The target is a pyridoxamine 5'-phosphate oxidase N-terminal domain-containing protein from unclassified Chloroflexota.

Target sequence, possibly a single domain: MSDAEKREEFLKQGNVAVLATVDTKGRAHAAPIWYLYEGGQFIMATGRGSQKHKNVEAHPDVTLVVDDRTVPYYAVMARGRVEIGPRLTEEERTRMAVRYLGEELGRTYIARTQGENSVSIRLRPRKIIEYSGRAGRREGG

Starting nanobody, numbered sequentially along the chain: QVQLVESGGGLVQPGRSLRLSCAASGYTISNSQLAWYRQAPGKQRELVASILPNGLELYADSVKGRFTISRDNGKNTVYLQMNSLKPEDTAVYYCNVNGRGYWGQGTQVTVSS

Predicted structure:
């Protein structure tokens, strides 16, 4: 399996990601976030007026980190400029929730968040950086 | 290395309660998505409870109102309080962090008269 295929498989596994943003005072912020990875794009959502929303509205250049915190460690850091858009469609919301929670709890999540006021955050990375312990780099340390 | 060690299972009569614990080492559970799964003989492992990083608690219909997931970040431990146990709750119970990670041996819960 090629390195690109391994990365794609990893990104589809649904590890909870960290979205790194900058606030209006230039301070770093990092918060957990769910994502869908489709067509080379990371699709996310956040509450309207949340800290994530305010930060990306002011500073749309972000880093999204998806990692496996078990040995051997692996991480993908996707960097780029996000686009803020309307609330995810019901179909997108359902795919995301089912991916992270499975069918039953995903449906419960969707029902309990039906009225949420949210925006979408979409990232097509300009740069992807990987850390891979499997690529032989782990032999020394 | 991440280790998840489940405990608190046992044999109990229907209607009784058990509290399961999952102690994590090699990994800090704060700000993680936490979950309990169970697997009965001959069945697929199923998600029964999850607590999201924002604190939202989700439960399978079969356990709603009877089971409560919680965490103690100071002890790096996640709990499952199981009340009003039924024979259908008989299974090996596993905890999980962030939808991936190690599966320990689990802890057996048997509900039988």
């Amino acid at each position: 399996m090629s390195d690109a295929e391994k990365r794609e498989e990893f990104l589809k596994q649904g590890n909870v990601a960290v979205l790194a943003t900058v606030d209006t005072k230039g301070r770093a912020h990092a918060a957990p976030i769910w994502y869908l990875y489709e067509g080379g794009q990371f699709i996310m959502a956040t509450g309207r007026g949340s800290q994530k929303h305010k930060n990306v509205e002011a500073h749309p250049d972000v880093t999204l980190v998806v990692d496996d915190r078990t040995v051997p460690y692996y991480a993908v850091m996707a960097r780029g400029r996000v686009e803020i858009g309307p609330r995810l469609t019901e179909e997108e919301r359902t795919r995301m929730a089912v991916r992270y929670l499975g069918e039953e709890l995903g449906r419960t999540y969707i029902a309990r968040t039906q009225g949420e006021n949210s925006v979408s955050i979409r990232l097509r990375p300009r740069k992807i950086i990987e850390y891979s312990g499997r690529a032989g780099r782990r032999e020394g340390g | 290395q991440v280790q998840l060690v489940e405990s608190g299972g046992g044999l109990v009569q229907p209607g009784r309660s058990l509290r399961l614990s999952c102690a994590a080492s090699g990994y800090t559970i704060s700000n993680s998505q936490l979950a309990w799964y169970r697997q009965a003989p001959g069945k697929q492992r199923e998600l029964v409870a999850s607590i999201l990083p924002n604190g939202l608690e989700l439960y399978a219909d079969s356990v709603k109102g009877r089971f409560t997931i919680s965490r103690d970040n100071g002890k790096n431990t996640v709990y499952l309080q199981m009340n009003s146990l039924k024979p259908e709750d008989t299974a090996v119970y596993y905890c999980n962090v962030n939808g991936r990670g190690y599966w320990g041996q689990g802890t057996q819960v048997t509900v039988s008269s």

All structures here, and all verdicts on whether a mutation helps, harms or preserves binding, come from computation rather than measurement.

Trial 1 is p.Gly99Asn: a much better predicted binder. Glycine at this CDR3 position has no lasting contact, whereas asparagine hydrogen-bonds to the backbone of target Gly14 and rests against target Tyr100. Binder Asn98 also gains a main-chain hydrogen bond and packing with target Val16, and binder Leu58 reaches target Thr108. The short amide probably anchors the loop, helping its neighbor settle too. This design becomes the baseline.

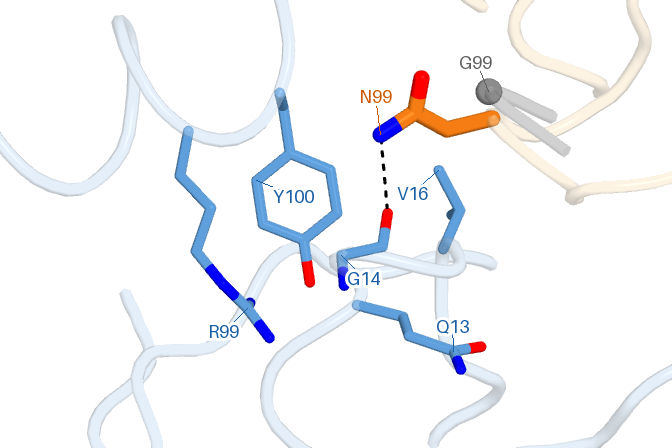
The p.Gly99Asn site with target Gly14, Val16 and Tyr100, showing the old residue in gray, the new one in orange and the target in blue. Only one of the repeated predictions is pictured each time, with dashes for its possible hydrogen bonds; the text goes by what most predictions agree on, which may be fewer bonds.

In trial 2, the effect of p.Glu57Leu and p.Tyr102His on predicted binding is neutral. Binder residue 57, in CDR2, hydrogen-bonds to target Arg112 through its backbone, which leucine does just as glutamate does. In CDR3, histidine takes over the tyrosine's contact with target Thr70. Binder Val2 picks up target Arg69 without evident benefit, and the baseline stays.

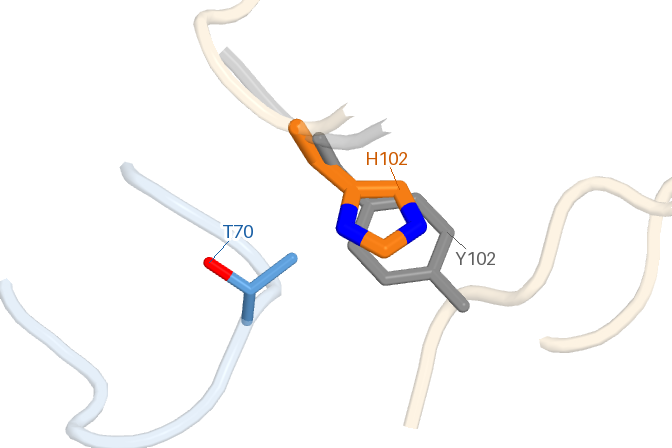
The p.Tyr102His mutation beside target Thr70.

In trial 3, p.Asn99Lys weakens predicted binding. Lysine still lies against target Tyr100, but the hydrogen bond to the target's Gly14 backbone is gone. A long, flexible side chain seems unable to place its polar tip where the compact amide sits. Asn99 is kept.

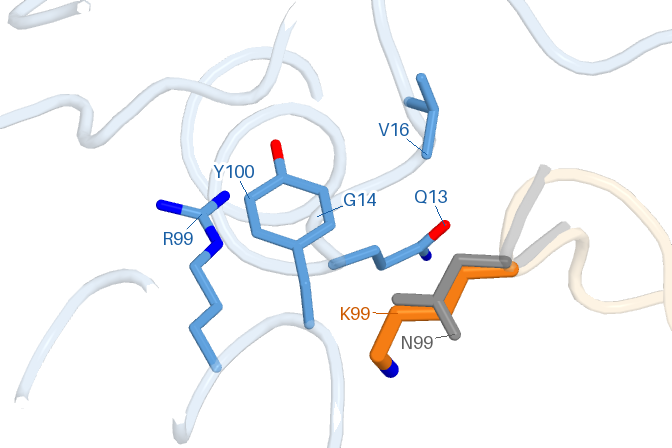
The p.Asn99Lys mutation with target Gly14, Val16 and Tyr100.

Trial 4 pairs p.Leu56Asp with p.Leu58Arg: a much worse binder by prediction. In the baseline, these CDR2 leucines cover a helical patch of the target, Leu56 touching Tyr109 and Arg112, and Leu58 touching Leu101, Leu105, Thr108 and Tyr109. The variant cannot be placed reliably, so its contacts are unknown. Burying charges against this largely nonpolar surface is probably costly, though either mutation could be responsible. Both are dropped.

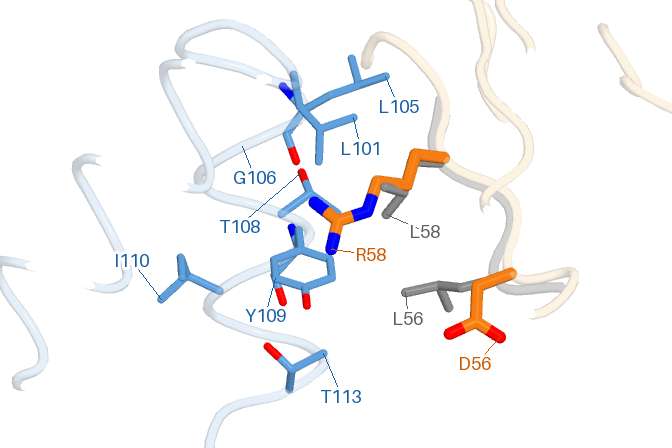
The p.Leu56Asp and p.Leu58Arg variant laid onto the baseline pose, near target Leu101, Leu105 and Tyr109.

In trial 5, the computed effect of p.Tyr27Ser and p.Leu58Tyr is strongly detrimental. Again no dependable binding pose emerges. Binder Tyr27, in CDR1, only grazes target Arg69, while Leu58 is well engaged with the helical patch. A rigid ring that fits poorly in the leucine's place is thus the likelier cause, although the two mutations are not separated. The baseline stands.

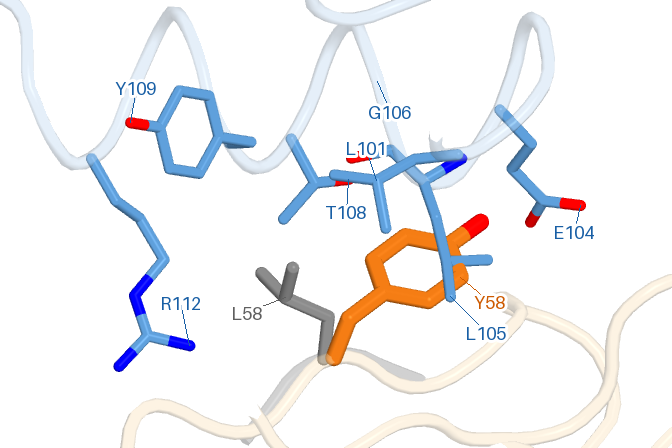
The p.Leu58Tyr mutation laid onto the baseline pose, among target Leu101, Leu105, Thr108 and Tyr109.

In trial 6, p.Asn99Lys with p.Arg100Pro greatly weakens modelled binding. Lys99 loses the bond to target Gly14 and makes only glancing contacts. Pro100 keeps the arginine's contact with target Asn15 but gives up its salt bridge to target Asp67. The hydrogen bonds from binder Gln33 to the target's Tyr100 backbone and from binder Asn98 to target Val16 also disappear. Since p.Asn99Lys alone costs less, proline appears to add to the damage, perhaps by constraining CDR3. Neither is retained.

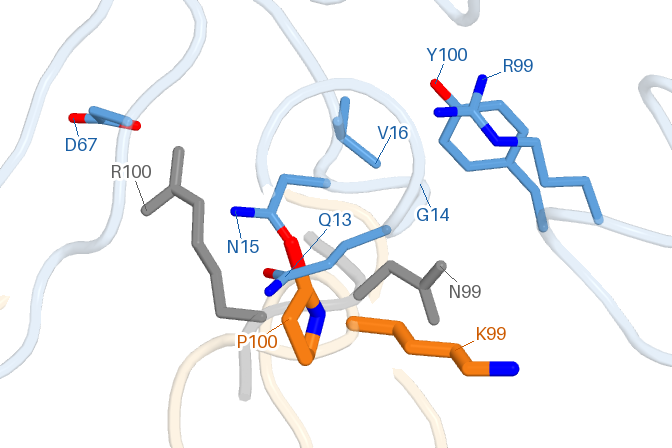
The p.Asn99Lys and p.Arg100Pro mutations with target Gly14, Asn15, Val16 and Asp67.

Trial 7 combines p.Ser50Thr and p.Tyr102Val: a better predicted binder. Threonine, like serine at this CDR2 position, only brushes target Leu101 and Leu105, and valine preserves the contact with target Thr70. Binder Val2 gains target Arg69, as it does in the neutral trial 2, while binder Leu56 loses target Arg112 and binder Leu58 loses target Leu101. These contacts do not explain the gain or show which mutation provides it. Both enter the baseline.

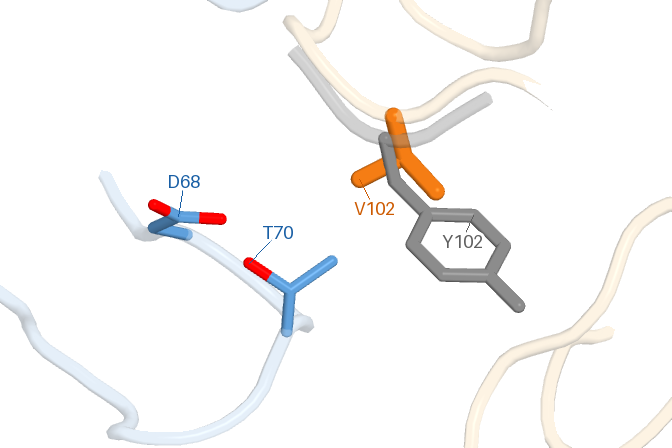
The p.Tyr102Val mutation near target Asp68 and Thr70.

In trial 8, the effect of p.Tyr27His and p.Arg100Asn on predicted binding is favorable. Binder Arg100 has a salt bridge and a hydrogen bond with target Asp67, but also brings its positive charge close to target Arg69. Asparagine gives up the salt bridge and a contact with target Asn15, hydrogen-bonds to the backbones of Asp67 and Arg69, and lies against Arg69. His27 touches that arginine more lightly than tyrosine does. Relief of charge repulsion is a plausible explanation, but neither mutation is tested alone. Both are carried forward.

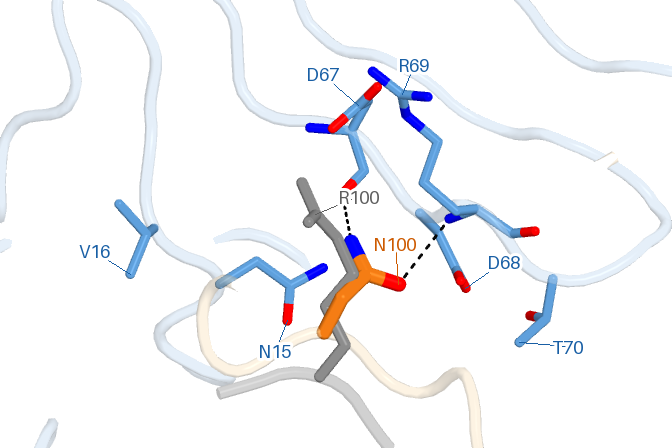
The p.Arg100Asn mutation with target Asn15, Asp67 and Arg69.

In trial 9, p.Leu56Asn with p.Asn100Asp sharply weakens predicted binding. The model finds no trustworthy pose. Asparagine at 56 removes a hydrophobic partner for target Tyr109. Aspartate at 100 lacks the amide's hydrogen-bond donor and would put a negative charge near target Asp67 and Asp68. Either could account for the loss, and the baseline is unchanged.

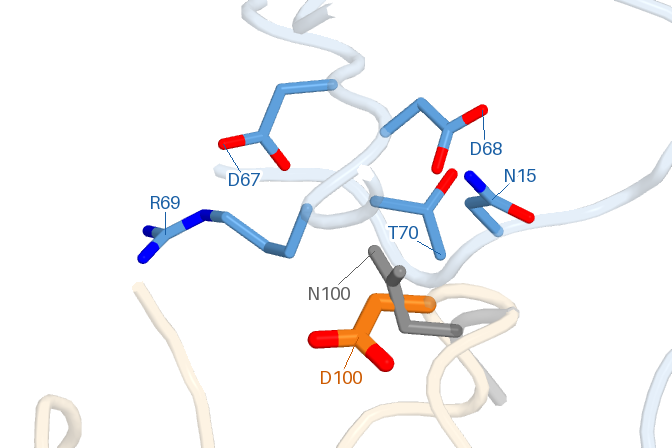
The p.Asn100Asp mutation laid onto the baseline pose, near target Asp67, Asp68 and Arg69.

Trial 10 is p.Thr50Asn with p.Asn99Ser: a far worse binder in the model. Asn50 makes firmer contact with target Leu101, but Ser99 merely skims target Gly14, Asn15 and Val16, without the hydrogen bond. Binder Asn100 loses its backbone partners and binder Gln33 leaves target Val16, although Leu56 and Leu58 regain contacts on the helical patch. Serine may be too short to hold CDR3 in place, though Asn50 could share the blame. The pair is discarded.

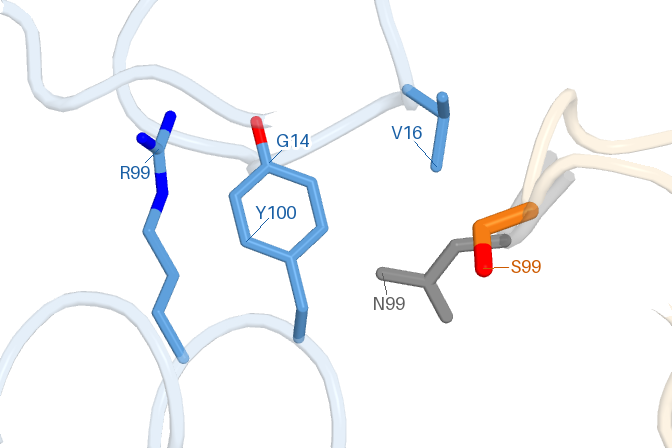
The p.Asn99Ser mutation with target Gly14, Val16 and Tyr100.

In trial 11, the predicted effect of p.Gln33Phe and p.Asn98Asp is detrimental. In CDR1, phenylalanine lies against target Val16, Pro32 and Trp34 but cannot reproduce the glutamine's hydrogen bond to Trp34. In CDR3, Asp98 still touches Val16 but loses the main-chain bond to it. Binder Asn100 also loses its hydrogen bonds, and binder Pro53 leaves target Pro32. Added nonpolar contact apparently fails to repay these losses, so the baseline remains.

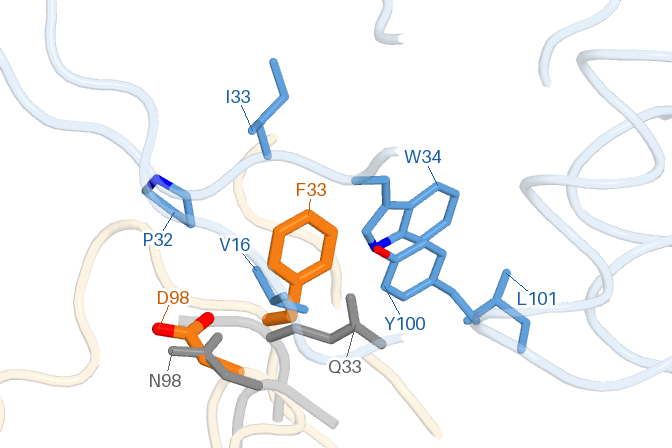
The p.Gln33Phe and p.Asn98Asp mutations with target Val16, Pro32 and Trp34.

In trial 12, p.Gly26Pro with p.Asn99Ile greatly weakens computed binding. Binder position 26, in CDR1, has no stable contact before or after, though proline could alter the loop's shape. Ile99 touches target Tyr100, but its side chain cannot hydrogen-bond to target Gly14. Binder Val2, Gln33 and Pro53 lose packing as well. As with lysine, contact with Tyr100 seems no substitute for the polar anchor. Neither mutation is kept.

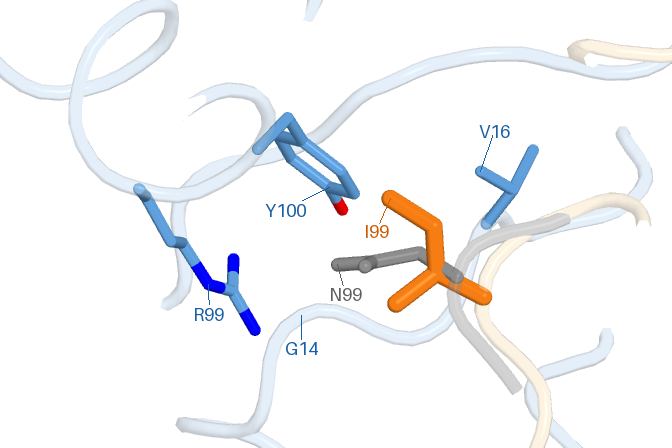
The p.Asn99Ile mutation with target Gly14, Val16 and Tyr100.

Trial 13 is p.Asn100Trp: essentially no change in predicted binding. Tryptophan gives up the hydrogen bonds to the target's Asp67 and Arg69 backbone and instead lies against target Asn15 and Arg69. Binder Asn99 gains a bond to the target's Tyr100 backbone, and binder Leu58 reaches target Thr108. The new contacts appear to offset the lost ones, so the bonds from Asn100 look replaceable. The baseline keeps asparagine.

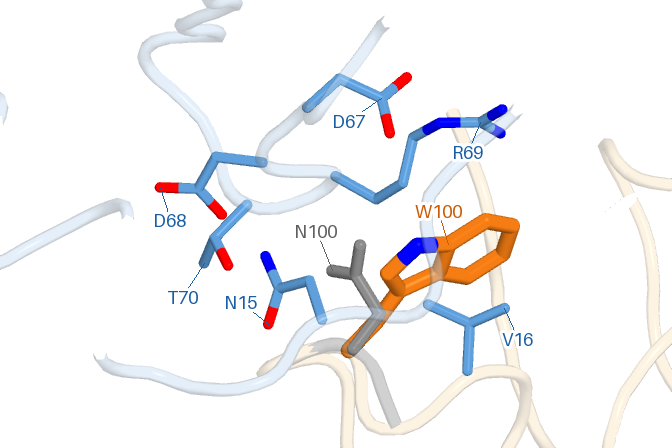
The p.Asn100Trp mutation with target Asn15, Asp67 and Arg69.

In trial 14, the modelled effect of p.Leu56Ile and p.Tyr59Phe is neutral. Isoleucine meets target Tyr109 as leucine does, and phenylalanine, also in CDR2, keeps the tyrosine's faint contact with target Leu105. Binder Leu58 again adds target Thr108. Both swaps roughly conserve size and nonpolar surface, which probably explains the tolerance. The baseline is retained.

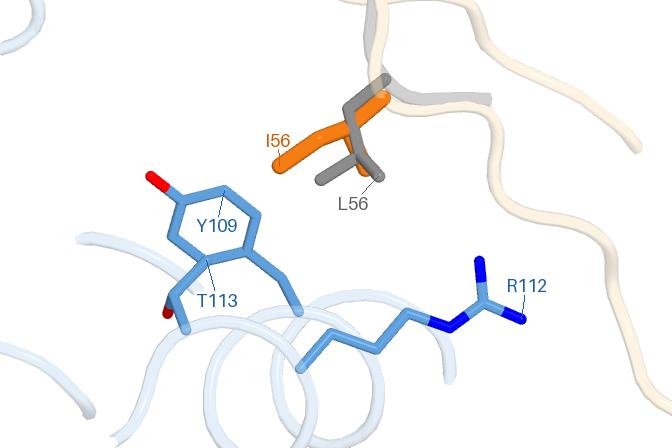
The p.Leu56Ile mutation near target Tyr109 and Arg112.

In trial 15, p.Leu58Gly with p.Asn99Thr severely weakens predicted binding. No credible pose is obtained. Glycine removes the side chain that covers target Leu105, Tyr109 and Arg112, and threonine is probably too short to bond to target Gly14 as asparagine does. Separate parts of the interface are disturbed together, so their shares are unknown. Both mutations are dropped.

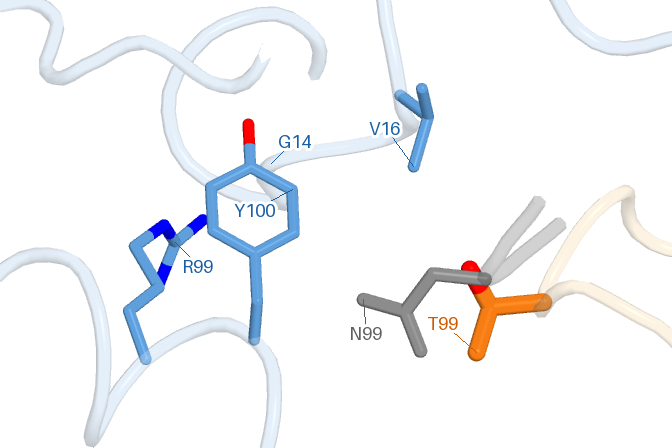
The p.Asn99Thr mutation with target Gly14, Val16 and Tyr100.

Trial 16 combines p.Leu52Ile and p.Asn99Ala: a much worse predicted binder. In CDR2, Ile52 keeps the leucine's contacts with target Trp34 and Tyr109, although binder Leu56 slips off Tyr109 and binder Pro53 gains Trp34. Ala99 loses the bond to target Gly14 and only grazes target Asn15 and Val16. That loss is the likelier cause, but isoleucine is not tested separately. The baseline stays.

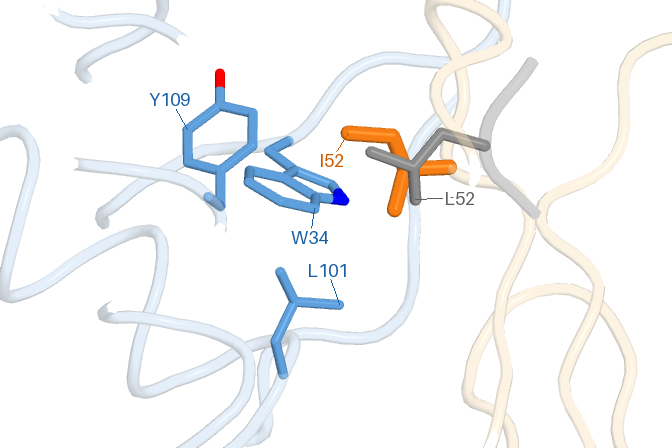
The p.Leu52Ile mutation with target Trp34, Leu101 and Tyr109.

The best design overall comes from trial 8 and carries p.Tyr27His, p.Ser50Thr, p.Gly99Asn, p.Arg100Asn and p.Tyr102Val. It is predicted to bind far better than the starting nanobody, with a confidently modelled interface.

Final sequence: QVQLVESGGGLVQPGRSLRLSCAASGHTISNSQLAWYRQAPGKQRELVATILPNGLELYADSVKGRFTISRDNGKNTVYLQMNSLKPEDTAVYYCNVNNNGVWGQGTQVTVSS

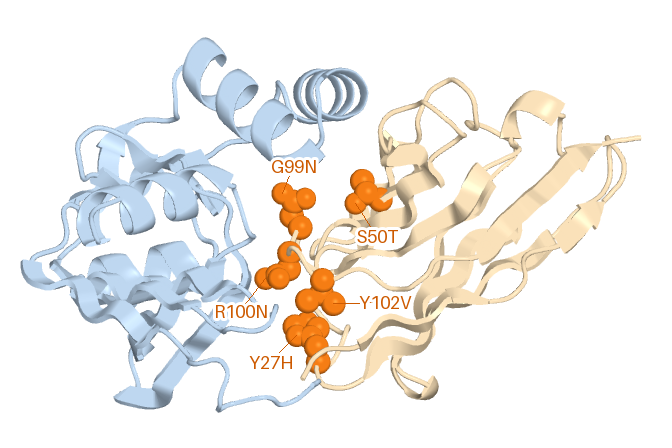
The whole final complex, with the target in pale blue, the binder in pale orange and side chains that differ from the start as orange spheres.

Against this target, the predictions most clearly favor asparagine at binder position 99, hydrogen-bonded to the target's Gly14 backbone. It gives a large computed gain by itself, and every variant that replaces it fares worse, though only lysine is tested alone. Nearby, the favored design keeps the main-chain bond from binder Asn98 to target Val16 and the bond from binder Gln33 to target Trp34.

The predictions also favor aliphatic side chains at binder positions 47, 52, 56 and 58, covering target Trp34, Leu101, Leu105 and Tyr109. Leucine serves at each, and isoleucine is tolerated at 56. Charged or polar residues at 56, and arginine, tyrosine or glycine at 58, are best avoided, with the caveat that each appears only alongside another mutation.

Beside target Asp67 and Arg69, binder position 100 does about equally well in the model with asparagine or tryptophan, while variants carrying proline or aspartate do poorly. Positions 57, 59 and 102 appear more forgiving. Thr50 with Val102, and His27 with Asn100, are favored as pairs, with their individual contributions unresolved.